# Mutational analysis of a minibinder against a Chromatiaceae nuclease

Target, an SNase domain-containing protein: MTTTHRPREGKRPSLATLAVTLLLTWGWATASAGSPDTKTRHCRALKVLDGDSVVLSCSGKRIEVRLHCIDAPEKDQRPWANRSRSHLRRILPDRILMAPIEHDRFGRVVADLYSDTSKRQFINLEQVASGNAAVYRRYCSDPQFQRAERRAREAGRGIWSTPGLHQTPWRFRHNNRRGARSNAQ

Starting binder, 71 residues: MDLEVLLGREPTDGDARFLVSLATNHSGDLRQAIPLIEQLIERFESTPDGAPMAERLRAFLPAYREAAEAQ

Here is the predicted structure of the unmutated complex.
Amino acid sequence: MTTTHRPREGKRPSLATLAVTLLLTWGWATASAGSPDTKTRHCRALKVLDGDSVVLSCSGKRIEVRLHCIDAPEKDQRPWANRSRSHLRRILPDRILMAPIEHDRFGRVVADLYSDTSKRQFINLEQVASGNAAVYRRYCSDPQFQRAERRAREAGRGIWSTPGLHQTPWRFRHNNRRGARSNAQ
Amino acid sequence: MDLEVLLGREPTDGDARFLVSLATNHSGDLRQAIPLIEQLIERFESTPDGAPMAERLRAFLPAYREAAEAQ
Repeated sequence: MTTTHRPREGKRPSLATLAVTLLLTWGWATASAGSPDTKTRHCRALKVLDGDSVVLSCSGKRIEVRLHCIDAPEKDQRPWANRSRSHLRRILPDRILMAPIEHDRFGRVVADLYSDTSKRQFINLEQVASGNAAVYRRYCSDPQFQRAERRAREAGRGIWSTPGLHQTPWRFRHNNRRGARSNAQ
Repeated sequence: MDLEVLLGREPTDGDARFLVSLATNHSGDLRQAIPLIEQLIERFESTPDGAPMAERLRAFLPAYREAAEAQ
């Protein structure tokens, strides 16, 4: 007999509910209990700033979010920057599930963003899959992202259609403190 | 909290990606993420109605194990 979906107080709680909660809470709560700002939050999209940055409203507070794992072309790297931002604007849903990872030194939340629907569309990953951002491999080891970038590169999508520093925005920032604007297409 | 919602409905590939990514980001590297993903799989397998999620999570392991070995 299945006692596994019994909500009665006079009996043991459902082992399935307790086991999943305790195990995942052990993994999540151990790391989540160390910082409340790592808790997944329900948010609303307010604005797309560029191809890897947005503004969300989470519990009535405006939060600037940098998409984890990805690096989009810099503002001066035209037309790639505009295309990347426009793609993010098209795919970013109104309701967001925001999974924070850390804060950067400028006060932005570095996070994974998902659609807050049963589809659970992974917004960060979609930017890479469409060729609208590169994987920031220094800070990202997730095979999902590396695979998506490889496929986008092989298909010649977006930033991979033409070679250039727009494919490595971190290098563009490093190499040219002054000339970054003069190299924008 | 999202886990109870996941158990209450048919899981999607997006749900599994969500959990795998949380384990990866939380652990800091793939070598530590894999045991967490394996623990998730085991717990879903031992849970009524958890087998579909366990199956979806298991599909991620080969790529993650390969990537961890390449580090």

The binder meets the target mainly through helices 2 and 4. On helix 2, Asp15 forms a salt bridge with target Arg120, Phe18 lies against target Thr40, Leu97, Tyr114 and Arg120, and Arg17 and Ser21 hydrogen-bond to target Gln144. Helix 4 covers target Asp142, Pro143 and Gln144.

All structures and changes in binding come from computation, not experiment. Each step mutates the reference, meaning the best design so far, and is compared with it.

## 1. p.Leu7Val

Binder Leu7, in helix 1, has no stable target contact. The mutation is probably neutral and is not kept. The binder repositions, but the smaller valine also finds no steady partner.

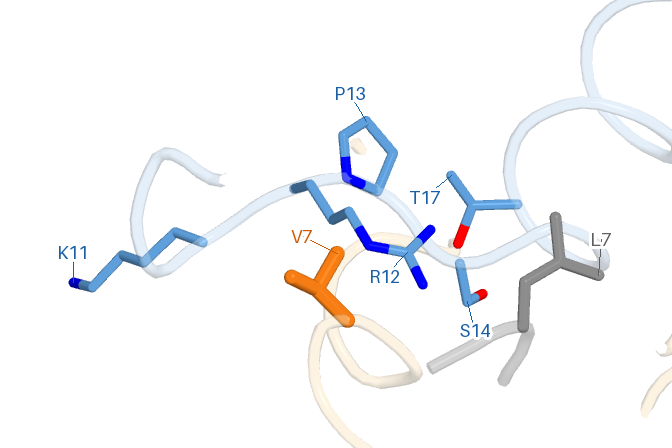
Mutation p.Leu7Val, with the old binder overlaid on the new pose, shows the old side chain in gray, the new in orange, and target Lys11 to Ser14 and Thr17 in blue. Only one of the repeated predictions is pictured each time, with dashes for its possible hydrogen bonds; the text counts only contacts that most of the models share.

## 2. p.Leu6Phe

Binder Leu6, in helix 1, grazes target Arg120. The p.Leu6Phe form is predicted to grip more tightly and becomes the reference. The pose changes, yet phenylalanine also only grazes Arg120, leaving the gain unexplained.

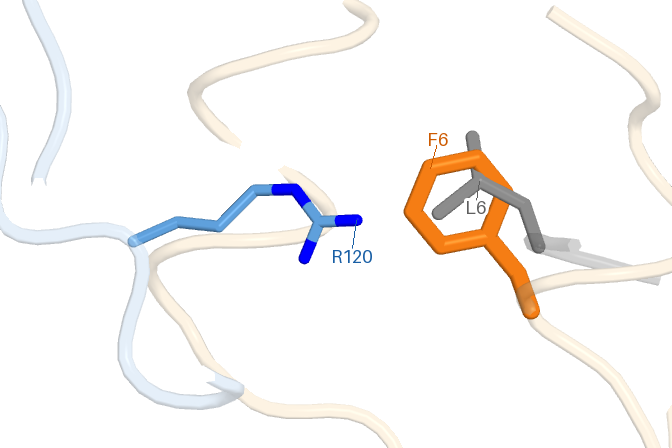
Mutation p.Leu6Phe is shown with target Arg120.

## 3. p.Leu36Phe

Binder Leu36, in helix 3, rests against target Trp26. The variant loses predicted affinity and is dropped. Phenylalanine meets the same tryptophan; its bulkier ring may fit less well, although the contacts reveal no cause.

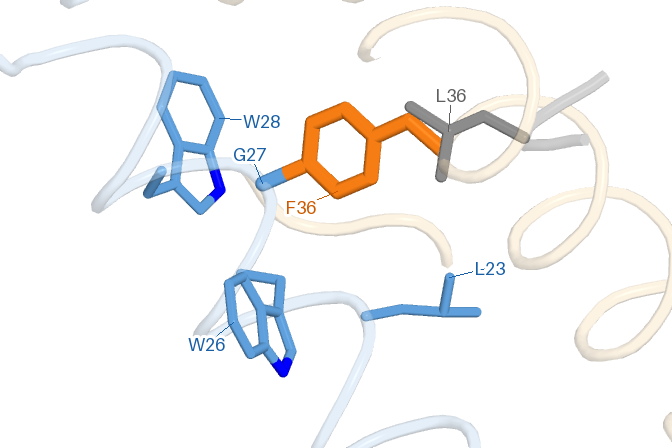
Mutation p.Leu36Phe is shown with target Leu23, Trp26, Gly27 and Trp28.

## 4. p.Ala63Glu

Binder Ala63, in helix 4, just reaches target Pro143. The mutant is probably a better binder and becomes the reference. Glutamate lies against Pro143 and forms a salt bridge with target Arg147, so its length and charge plausibly both help. As the pose adjusts, binder Ser21 meets target Phe122 and binder Leu3 leaves target Ala19.

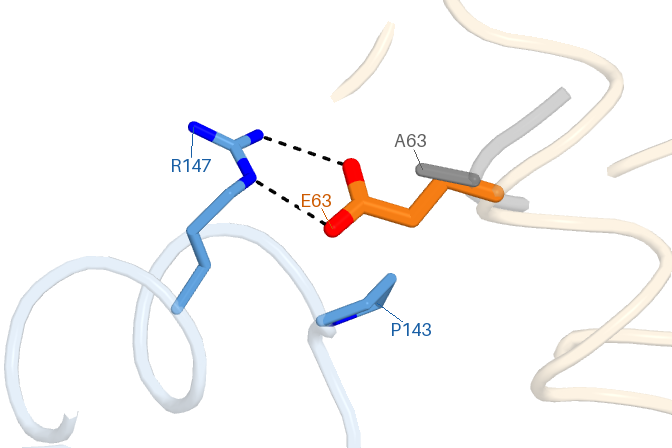
Mutation p.Ala63Glu is shown with target Pro143 and Arg147.

## 5. p.Leu40Phe and p.Arg43Leu

Neither of these binder helix 3 residues consistently touches the target. The double mutant is expected to hold about as tightly and is not kept. Phe40 stays unengaged, while Leu43 makes a hydrophobic contact with target Ala19 that apparently adds little.

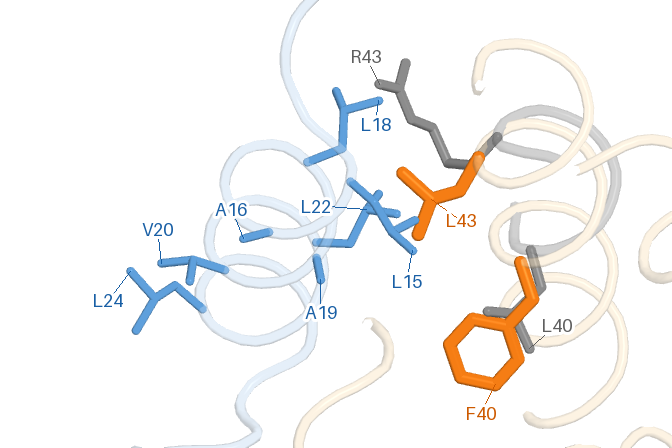
Mutations p.Leu40Phe and p.Arg43Leu are shown with target residues including Leu18, Ala19 and Val20.

## 6. p.Phe18Val and p.Leu30Ala

In the reference, binder Phe18 contacts target Leu97, Tyr114 and Arg120, and binder Leu30, in helix 3, contacts target Pro143. Predicted affinity is roughly level, and the reference stands.

Val18 loses Leu97 but keeps the other partners, and Ala30 only brushes target Ser141 and Pro143. In the altered pose, binder Thr12 rests on target Ser118, binder Gly28 makes a backbone hydrogen bond to Ser141, and binder Arg17 nears the like-charged target Arg147. The new contacts may offset the lost packing.

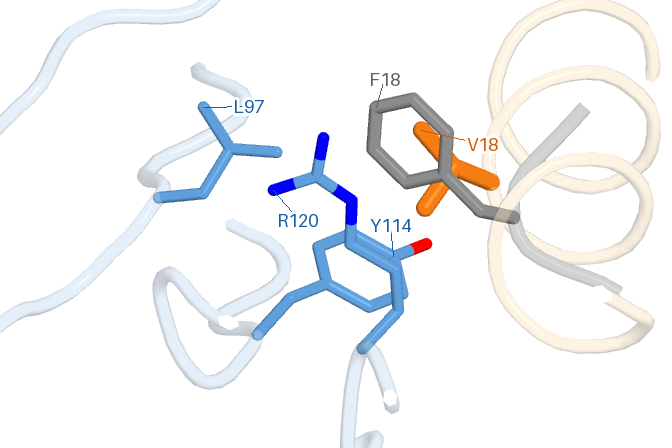
Mutation p.Phe18Val is shown with target Leu97, Tyr114 and Arg120.

## 7. p.Arg17Tyr

Binder Arg17 lies against target Phe122 and Gln144 and hydrogen-bonds to the latter. The mutant is probably a far worse binder and is discarded. Tyrosine keeps the packing but not the bond, and the pose moves, separating binder Ser21 from Phe122 and Gln144. The rigid ring likely cannot reproduce arginine's flexible reach, disrupting the polar network around Gln144.

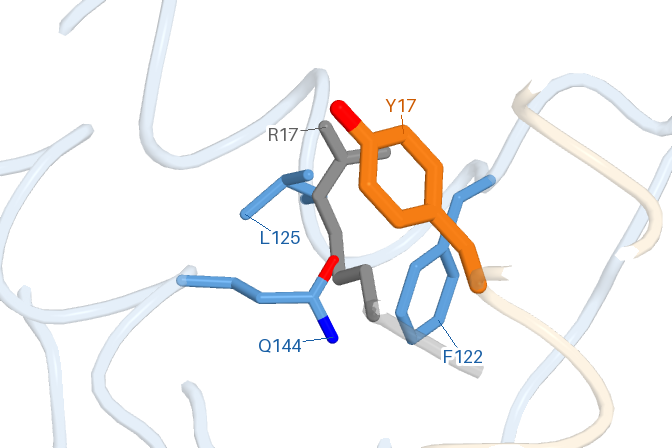
Mutation p.Arg17Tyr is shown with target Phe122, Leu125 and Gln144.

## 8. p.Ser21Asn and p.Leu36Lys

Binder Ser21 touches target Phe122 and hydrogen-bonds to Gln144, while binder Leu36 by now has no stable contact. This form is predicted to grip more tightly, and both mutations enter the reference.

Asn21 keeps serine's partners and adds a hydrogen bond to target Tyr114; Lys36 has no steady partner. With the change in pose, binder Arg17, Leu22 and His26 meet target Leu125, Thr40 and His68, respectively, and binder Asn25 loses its bond to target Asp112. The longer amide bridging Tyr114 and Gln144 is a plausible cause, but neither mutation is tested alone.

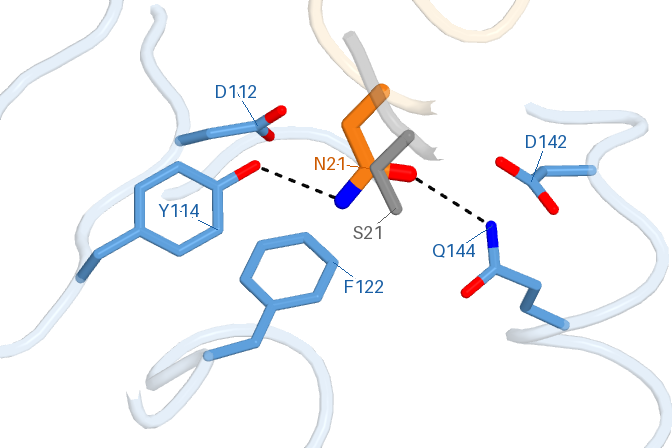
Mutation p.Ser21Asn is shown with target Asp112, Tyr114, Phe122, Asp142 and Gln144.

## 9. p.Ala70Arg

Binder Ala70 ends helix 4 and has no lasting target contact. Predicted affinity is about the same, so alanine stays. Although the pose moves, the longer, charged arginine finds no partner.

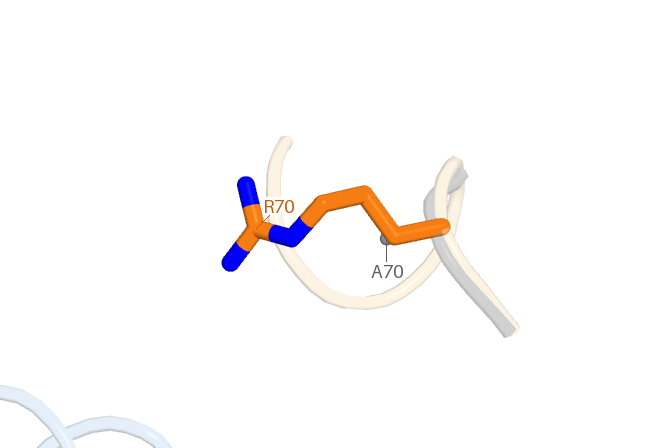
Mutation p.Ala70Arg is shown with the old binder overlaid on the new pose and no target residue nearby.

## 10. p.Glu69Arg

Binder Glu69, in helix 4, also lies outside the interface. The charge reversal is probably neutral and is not adopted. Arg69 remains unengaged, and closer packing of binder Phe6 against target Arg120 brings no evident benefit.

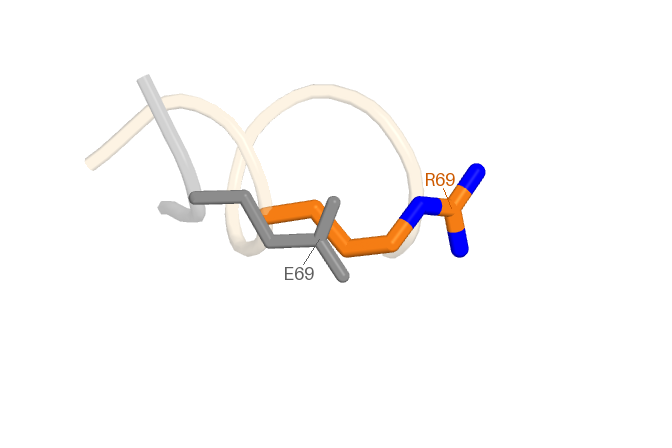
Mutation p.Glu69Arg is shown with no target residue in range.

## 11. p.Gln32Glu

Binder Gln32, in helix 3, makes no persistent target contact. The p.Gln32Glu form is modelled to hold about as tightly and is not kept. The added charge has no target partner. Binder Asn25 and His26 lose contact with target Ile101 and Cys69, respectively, at little apparent cost.

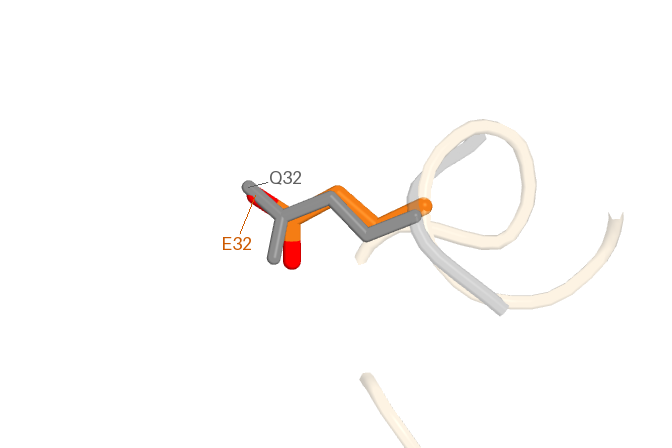
Mutation p.Gln32Glu is shown with no target residue nearby.

## 12. p.Thr24Val

Binder Thr24, in helix 2, has no steady target partner. The variant gains predicted affinity and becomes the reference. Valine, with a methyl in place of the hydroxyl, only skims target Asp142. The binder resettles: its Asn25 regains the bond to target Asp112 and its Tyr64 packs against Asp142, while its Leu22 leaves target Thr40 and its His26 leaves target His68 and Cys69. The benefit may therefore be indirect.

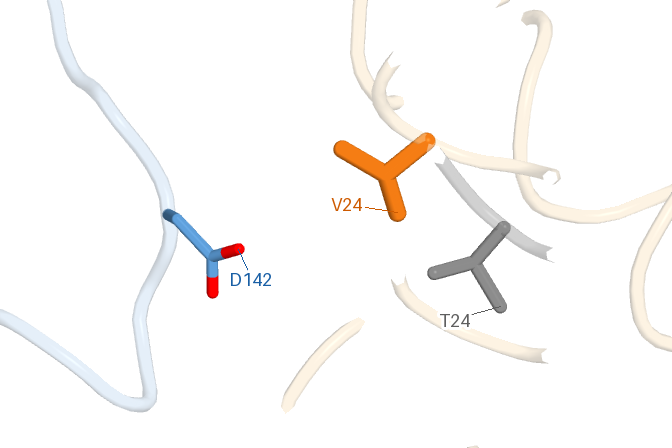
Mutation p.Thr24Val is shown with target Asp142.

## 13. p.Asn21Leu

Binder Asn21 hydrogen-bonds to target Tyr114 and Gln144 and touches Phe122. The mutant is probably a worse binder, so asparagine stays. The similarly sized leucine still touches Phe122 but cannot form those bonds, and a new contact between binder Phe60 and Gln144 in the altered pose does not compensate. Together with step 8, this suggests that hydrogen bonding matters more here than bulk.

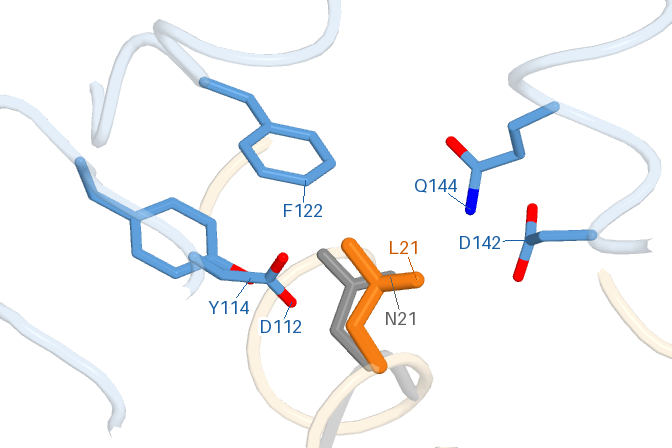
Mutation p.Asn21Leu, with the old binder overlaid on the new pose, is shown with target residues including Tyr114, Phe122 and Gln144.

## 14. p.Gly28Lys

Binder Gly28, in the loop after helix 2, has no stable contact in the reference. The lysine form is expected to grip about equally and is not retained. The pose changes, but the added side chain engages nothing on the target.

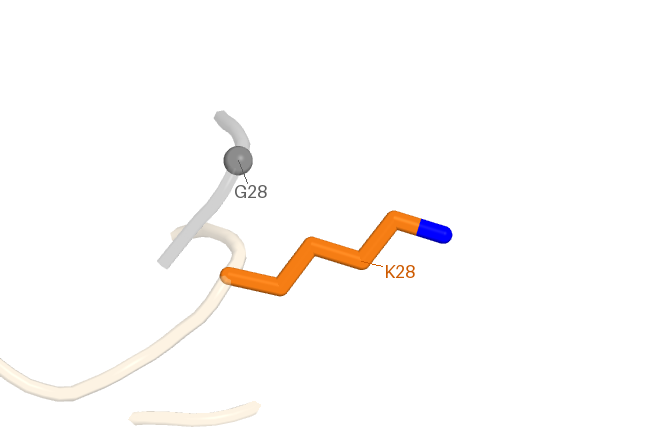
Mutation p.Gly28Lys is shown with no target residue in range.

## 15. p.Glu69Arg

This mutation recurs on the reference that now carries Val24, where binder Glu69 still lacks a target partner. Predicted affinity is again essentially level, and glutamate stays. Arginine remains outside the interface despite a change in pose, which likely explains why the charge matters little.

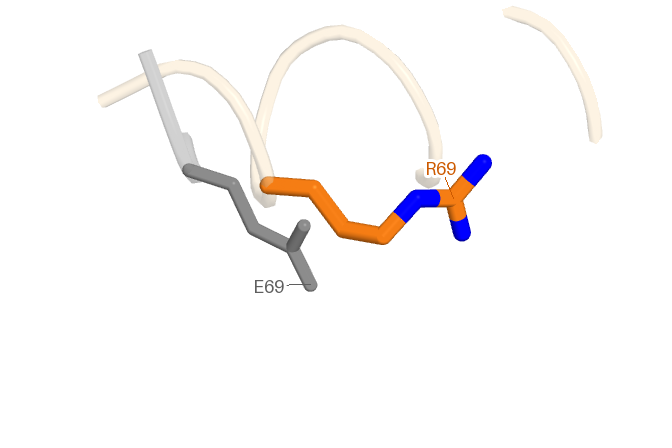
Mutation p.Glu69Arg is shown without nearby target residues.

## Final design and target preferences

The best design carries p.Leu6Phe, p.Ser21Asn, p.Thr24Val, p.Leu36Lys and p.Ala63Glu. It is predicted to bind far better than the starting binder, with a confidently modelled interface.

Final sequence: MDLEVFLGREPTDGDARFLVNLAVNHSGDLRQAIPKIEQLIERFESTPDGAPMAERLRAFLPEYREAAEAQ

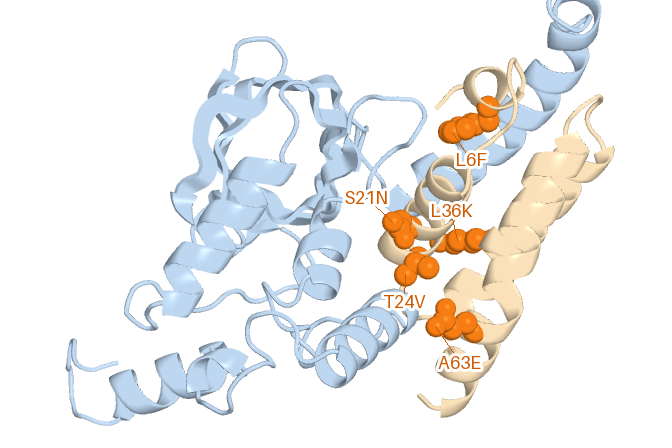
The final complex shows the target in pale blue, the binder in pale orange and the mutated side chains as orange spheres.

The predictions favor a hydrogen-bond network around target Gln144, supplied by binder Arg17, Tyr64 and an amide at position 21 that also reaches target Tyr114. Acidic side chains at binder positions 15 and 63 pair with target Arg120 and Arg147, and binder Asn25 bonds to target Asp112.

Binder Glu63, Tyr64 and Ala67 cover target Pro143, while a hydrophobic residue at binder position 18 lies against Tyr114; valine appears tolerated there, at least alongside Ala30. Binder Phe6 and Val24 are favored despite little direct contact.

The predictions argue against tyrosine at binder position 17 and leucine at 21, which keep packing but give up hydrogen bonds, and against phenylalanine at 36. Charge changes at the unengaged positions 28, 32, 69 and 70 offer no predicted gain.